Client: The target is an actinomycete TetR family transcriptional regulator, with this sequence: MTIAELEQFRAPRPRRADGARNFDAIVLAARAAFRRDGADVALEAIADAAGVGIATLYRNFPTRESLIQHLYIDEIESIVADAQAVEGLEPWPALLAWMHRFADRIGAKNALATTLDPSGDVYEACTRTIIATALPIVERARAAGELDPGISESDLTRGVYGIATMPVDSETQRHRVLDALMAGMRRG

The starting nanobody, numbered sequentially along its chain, is: EVQLVESGGGLVQPGGSLRLSCAASGRTGKIYSMAWFRQAPGQEREFVAGILSLVDYTLYADSVRGRFTNSRDNSKNTLYLQMNSLRAEDTAVYYCAATRQIYWFVPEEEDDFDYWGQGTLVTVSS

A model of the two together, with the target as the first chain:
Amino acid sequence: MTIAELEQFRAPRPRRADGARNFDAIVLAARAAFRRDGADVALEAIADAAGVGIATLYRNFPTRESLIQHLYIDEIESIVADAQAVEGLEPWPALLAWMHRFADRIGAKNALATTLDPSGDVYEACTRTIIATALPIVERARAAGELDPGISESDLTRGVYGIATMPVDSETQRHRVLDALMAGMRRG
Amino acid sequence: EVQLVESGGGLVQPGGSLRLSCAASGRTGKIYSMAWFRQAPGQEREFVAGILSLVDYTLYADSVRGRFTNSRDNSKNTLYLQMNSLRAEDTAVYYCAATRQIYWFVPEEEDDFDYWGQGTLVTVSS
């Protein structure tokens, strides 16, 4: 439903093969650079890693924001796809698996979520899409009686988001802490 | 500033119905959640029902689920609470609350809401 809403915010991908290769190389290099070096990575470094000139980068992504938006929308689409991947699991295992995948995609090493304007249309549309994707999974677990009665769904989502975005020594640490949180929130 | 005005409270017999309204006025752009809370005498204020405007989702406290229906007219920034099958324990002052902050799930704590109405009294008594 909300995936189509996000397409309006994407930079157009060139139809010609050579332009499309440059566009895709920029996206790949940018994703790696933002994950490695954070929000402040120089666009010149991204262009260099992609094997294109800085002018070519700006022709495809006129602003830093347009590149960040494009990458963030890719992550949101992956979050939506991950919901399908957990459909066959029992309610709590599905919630747990999806929350781990969510943490991988939105985690603190991915600075994209923290650089979007919180009052902007892109942030609002992405947030709507995440919520619409998460709600059925959370509600399925609650309806099955698996959420501790003393824990609200707001507690759950805030706790998971906090762990997904916190600084960590390793991704193994993030997932270990998420497991501990989720075990504590499960009806005993 | 956002101003919230509740109405529709009153005296009703057990098993009866009431409909509460909360009209939001002032700078009502980007109100992302609205909720009803209630406070019975000698009790802490408790969450009753709330809505996320971004996804049109309503959450109910277990004590009212199936009896109360929460809805919102987004074009008017008005929140409604239809209360059916009322019981003596539903007697309370009912408060409307709102926030401009985006939450990923319905916020349920007093501190999550920025704006509050004055309350409307609902009394369920024979």

Consultant: All structures here are predicted, and every verdict on binding is computed from their interfaces rather than measured.

Client: For the first round, answer with up, down or flat: how does Y57H with E108T affect binding?

Consultant: Flat, in the prediction, so the starting design remains the template. In CDR2, Y57 rests against target L135 and E139 and hydrogen-bonds to E139. Histidine keeps that bond and the L135 contact. In CDR3, E108 only grazes target S152 and E153, so little seems lost when threonine makes no lasting contact.

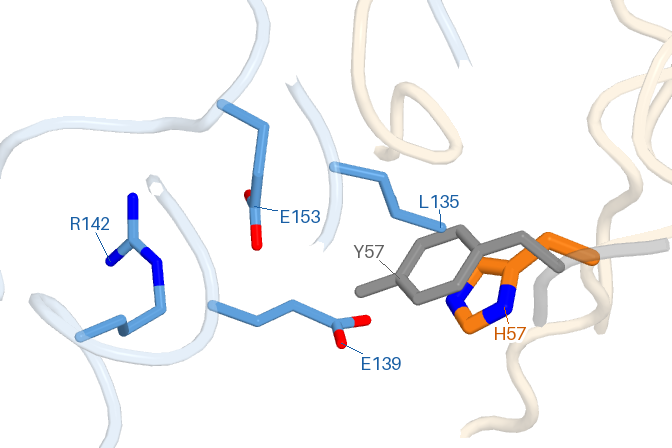
Y57H near target L135, E139, R142 and E153, with the old side chain gray, the new one orange and target residues blue. Throughout, dashed lines are the polar contacts of just the one model drawn; the description keeps to bonds found in a majority of the models.

Client: Can I order F105R with V106L without worrying about losing binding?

Consultant: No, predicted binding drops, and the template stays. In CDR3, F105 lies against target L135 and E153, while V106 brushes target S154. The variant has no reliable modelled placement, so I can't describe new contacts or blame either substitution alone.

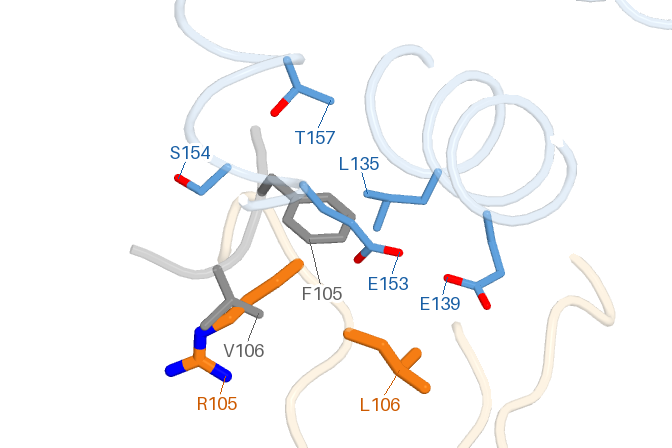
F105R and V106L near target L135, E139, E153, S154 and T157.

Client: Is the S53L variant a poorer binder than the template?

Consultant: No, it is predicted to bind better and becomes the template. Neither serine nor leucine at this CDR2 position touches the target consistently, so the contacts don't explain the gain. An effect on loop shape is possible, but that is a guess.

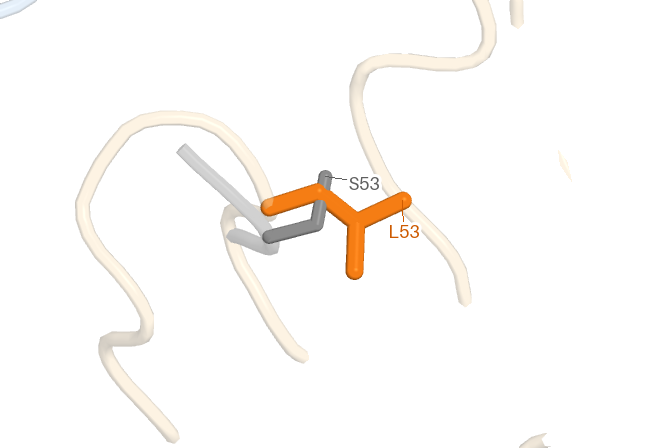
S53L, with no target residue close enough to be drawn.

Client: If we make Y32W, L52I and F105I, do we lose affinity?

Consultant: Yes, predicted affinity falls sharply, so we keep the template. There, Y32 in CDR1 meets target E124, L52 in CDR2 skims target I131 and L135, and F105 spans target L135, E139, E153 and S154. The variant finds no dependable position. All three substitutions keep a hydrophobic side chain but change its shape, which may spoil the fit.

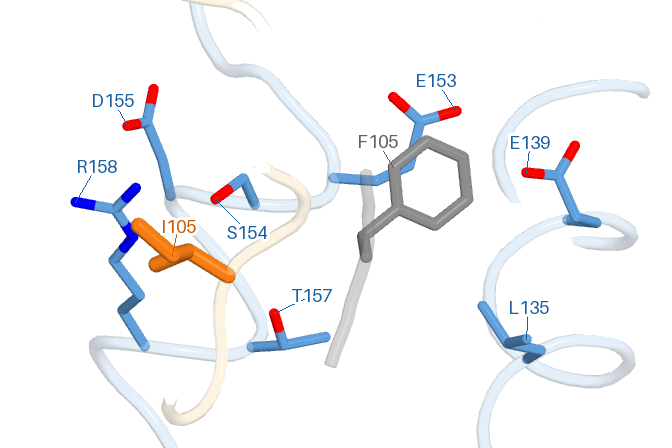
F105I laid onto the earlier pose, near target L135, E139, E153, S154, D155, T157 and R158.

Client: Is W104F an improvement over the template?

Consultant: Yes, a predicted improvement, and we carry it forward. W104 in CDR3 contacts a largely hydrophobic patch of the target's helices: F102, I130, I131, A134, T157 and Y161. Phenylalanine keeps I131 and Y161, adds T127 and gives up the rest. The smaller ring may sit more comfortably in this pose, though the contacts alone don't show why.

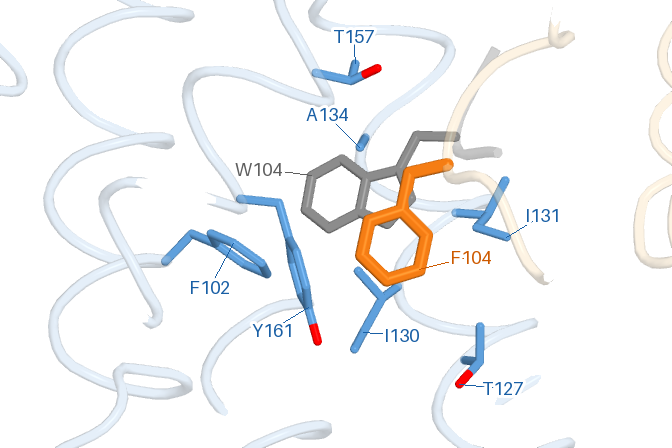
W104F among target F102, T127, I130, I131, A134, T157 and Y161.

Client: Up, down or flat for L54K?

Consultant: Far down, by prediction, so L54 stays. This CDR2 leucine lies against target E124 and R128, and its backbone hydrogen-bonds to R128. With lysine, no credible complex emerges. A positive charge might suit E124, but it would also sit beside R128, and lysine lacks leucine's branched hydrophobic end.

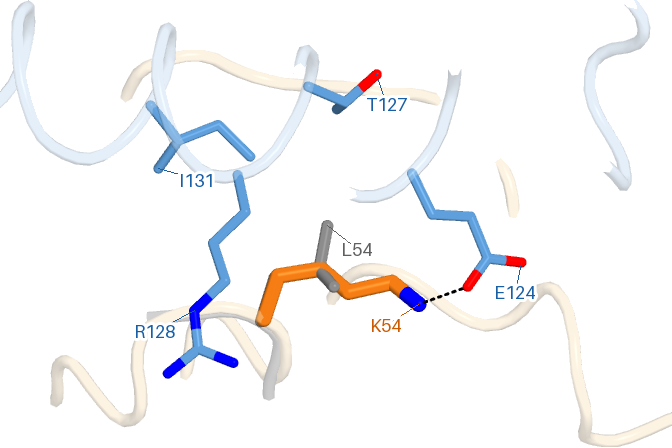
L54K near target E124, T127, R128 and I131.

Client: Can I order F104W, F105R and P107S together without risking binding?

Consultant: Yes, predicted binding improves, and this is the new template. The pose shifts. Where F104 touched target T127, I131 and Y161, tryptophan now nestles among target M99, F102, A134, V138, L156, T157, V160 and Y161, a hydrophobic pocket suited to a large ring.

R105 keeps phenylalanine's contacts with target L135 and E153 and forms salt bridges to target E139 and E153, despite the like charge of target R142 nearby. S107 settles against target E153, where proline only grazed S154 and R158. Elsewhere, binder Q101 gains a hydrogen bond to target R158, while binder K30 loses its salt bridge to E124 and binder Y57 its bond to E139. Arginine at 105 appeared in an earlier losing pair, so its surroundings seem to matter.

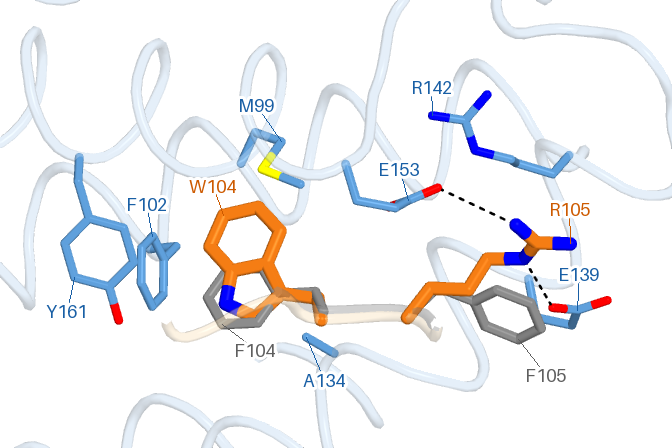
F104W and F105R, with the old binder laid onto the new pose, near target M99, F102, A134, E139, R142, E153 and Y161.

Client: Is R105F a poorer binder than this template?

Consultant: Yes, it is predicted to be much poorer, so we retain R105. Phenylalanine touches target L135, E153 and S154 but cannot form the salt bridges. Binder K30 and Y57 regain their old partners and Q101 loses its bond to R158, suggesting a slide toward the earlier pose. This single reversal shows that position 105 matters to the new template.

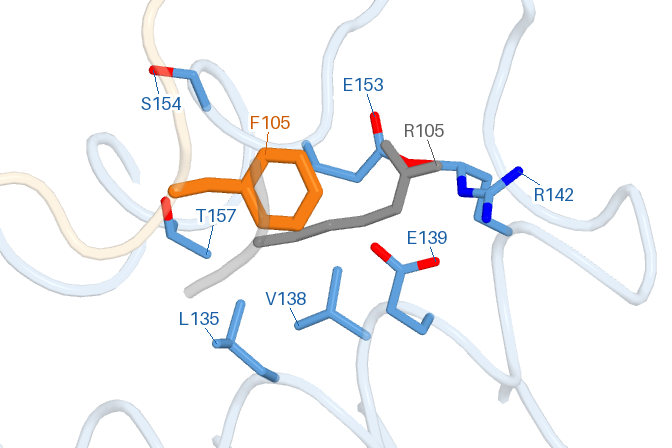
R105F near target L135, V138, E139, R142, E153, S154 and T157.

Client: If we make Y103M and E109D, do we lose affinity?

Consultant: No, we are predicted to gain it, and both CDR3 substitutions join the template. Methionine lies against target E153 and S154, as tyrosine did. The shorter D109 makes firmer contact with target S152, which glutamate only skimmed. Binder Q101 adds a hydrogen bond to target S154, and W104 reaches target I131. The loop may be seating more snugly, but the credit belongs to the pair.

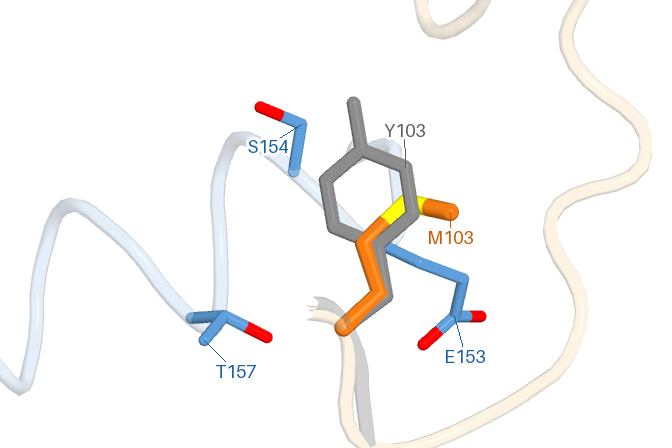
Y103M near target E153, S154 and T157.

Client: Is L54D with M103F and W104Y an improvement?

Consultant: No, it's a large predicted step backward, and the template stands. The variant can't be placed with confidence. It disturbs L54 on target E124, T127 and R128, M103 on target E153 and S154, and W104 in its pocket. An acid beside E124 or a hydroxyl in that hydrophobic pocket could be costly, but these effects can't be separated.

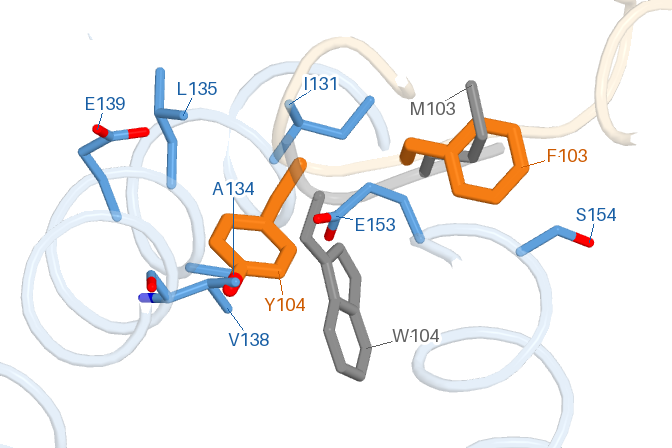
W104Y and M103F laid onto the earlier pose, near target I131, A134, L135, V138, E139, E153 and S154.

Client: Up, down or flat for Q101H?

Consultant: Flat, as computed, so Q101 stays. This CDR3 glutamine hydrogen-bonds to target S154 and R158. Histidine keeps the bond and packing with R158 but drops S154, while the backbone of binder I102 gains a bond to target T157. That looks like an even trade.

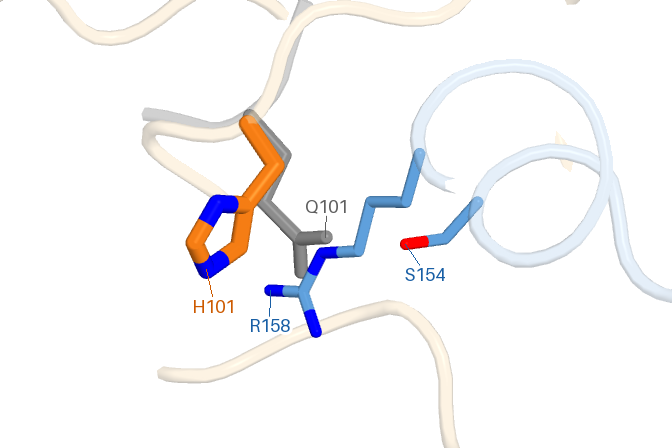
Q101H beside target S154 and R158.

Client: Can I order R105T without worrying about losing binding?

Consultant: Yes, predicted binding holds steady, though the template keeps arginine. Threonine gives up both salt bridges, yet hydrogen-bonds to target E139 and still touches E153. It also removes the like charge near target R142, and binder I102 gains a backbone bond to T157. Since phenylalanine fares badly in this pose, I infer that the site wants a polar partner for E139, charged or not.

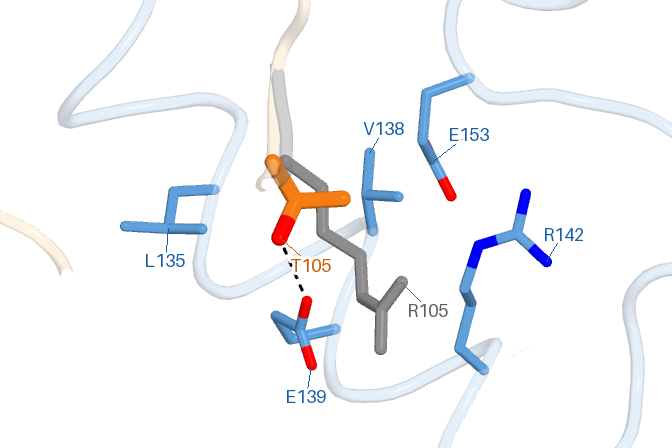
R105T near target L135, V138, E139, R142 and E153.

Client: Is L54Y a poorer binder than the template?

Consultant: Yes, far poorer in the prediction, so it is set aside. Tyrosine still touches target T127 and R128, but leucine's contact with E124 and its backbone bond to R128 are gone. The bulky ring may hold the loop out of position.

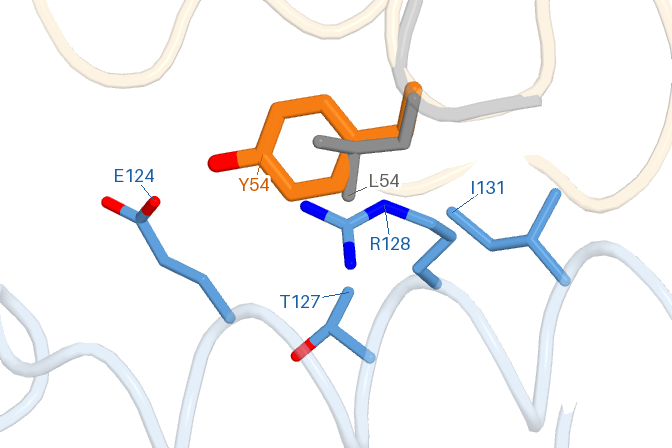
L54Y near target E124, T127, R128 and I131.

Client: If we make S107H and D112T, do we lose affinity?

Consultant: Yes, predicted affinity falls steeply, leaving the template as it is. S107 rests on target E153, while D112 in CDR3 hydrogen-bonds to target S152 and the backbone of E153 and S154. The variant has no convincing pose. A carboxylate suits backbone amides at the start of a helix, so losing it could hurt, as could histidine's bulk.

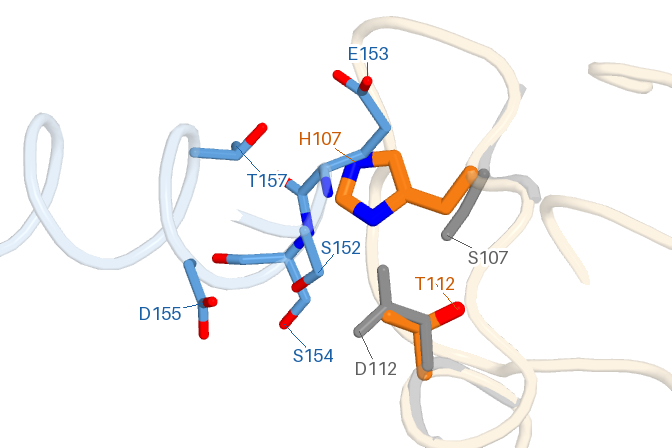
D112T and S107H laid onto the earlier pose, near target S152, E153, S154, D155 and T157.

Client: Is L54A an improvement over the template?

Consultant: No, it's a predicted step backward, and leucine remains. Alanine touches target R128 and I131 but loses E124, T127 and the backbone bond to R128. Binder K30 and Y32 pick up target E124, evidently without making up the difference. With lysine and tyrosine also faring worse, the site seems to prefer a medium-sized hydrophobic side chain.

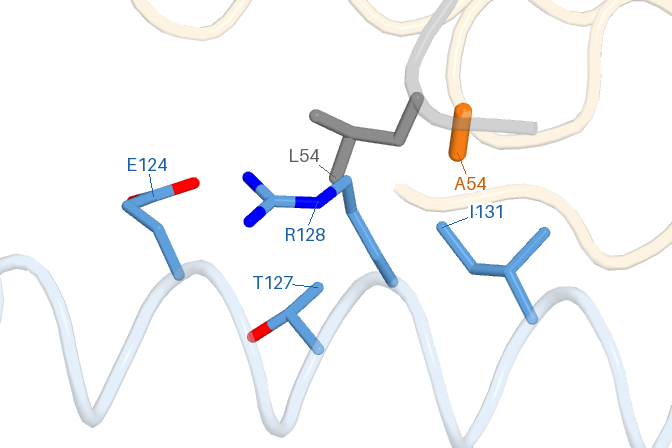
L54A near target E124, T127, R128 and I131.

Client: Up, down or flat for Q101G, W104F and D109E?

Consultant: Far down, in the prediction, so none is kept. Glycine loses glutamine's bonds to target S154 and R158. Phenylalanine stays in the pocket but no longer reaches target I131, L156, V160 or Y161, and E109 only skims target S152. Binder M103 also loses its contacts. W104F helped in the earlier pose and may underfill the pocket in this one, though the other substitutions could account for the drop.

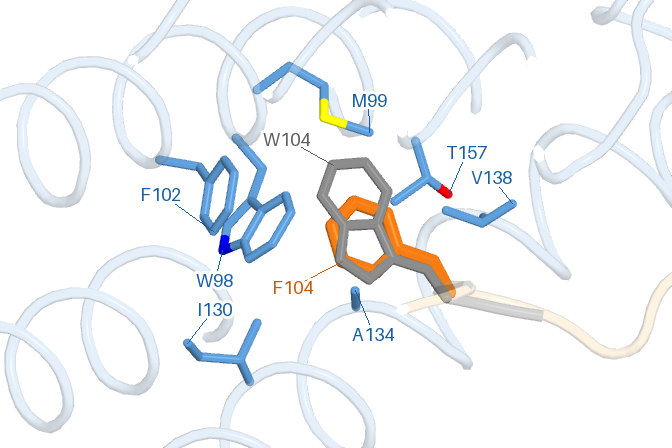
W104F among target W98, M99, F102, I130, A134, V138 and T157.

Client: Can I safely order M103R, S107T and D109F?

Consultant: No, predicted binding drops heavily, and the template is unchanged. M103, S107 and D109 together cover target S152 through S154, and the variant yields no trustworthy arrangement. All three replacements are larger, so crowding is plausible, but none can be singled out.

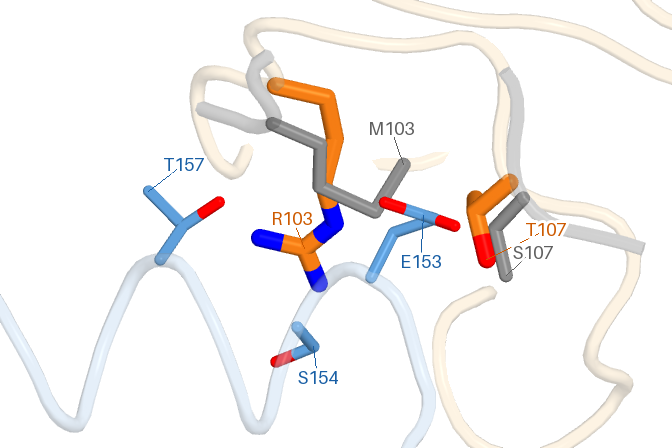
M103R and S107T laid onto the earlier pose, near target E153, S154 and T157.

Client: Which design comes out best overall?

Consultant: The template from round nine, carrying S53L, Y103M, F105R, P107S and E109D, with W104 restored. It is predicted to bind far better than the start, through a confidently modelled interface.

Its sequence is: EVQLVESGGGLVQPGGSLRLSCAASGRTGKIYSMAWFRQAPGQEREFVAGILLLVDYTLYADSVRGRFTNSRDNSKNTLYLQMNSLRAEDTAVYYCAATRQIMWRVSEDEDDFDYWGQGTLVTVSS

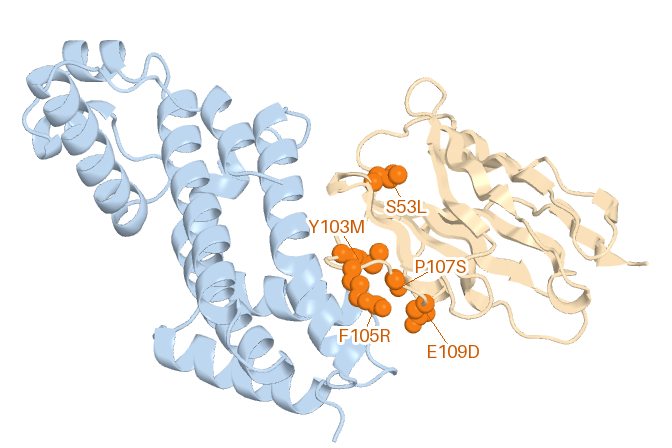
The final complex, with the target pale blue, the binder pale orange and side chains that differ from the start as orange spheres.

Client: What does this target want from a binder?

Consultant: In the final pose, the predictions favor a large hydrophobic ring at binder 104, with tryptophan filling the pocket around target M99, F102, V138 and Y161. At binder 105 they favor a polar partner for target E139, either arginine or threonine. In CDR2 they favor leucine at 54, against target E124, T127 and R128, and also at 53, for reasons the contacts don't reveal.

Binder 101 does well with glutamine or histidine bonding to target R158. Along target S152 to S154, the favored set is the binder's M103, S107, D109 and hydrogen-bonding D112, though these are only tested in combinations.

The predictions argue against lysine, tyrosine or alanine at binder 54, phenylalanine at 105 in this pose, and combinations that add bulk beside target S152 to S154 or remove the binder's hydrogen bonds there.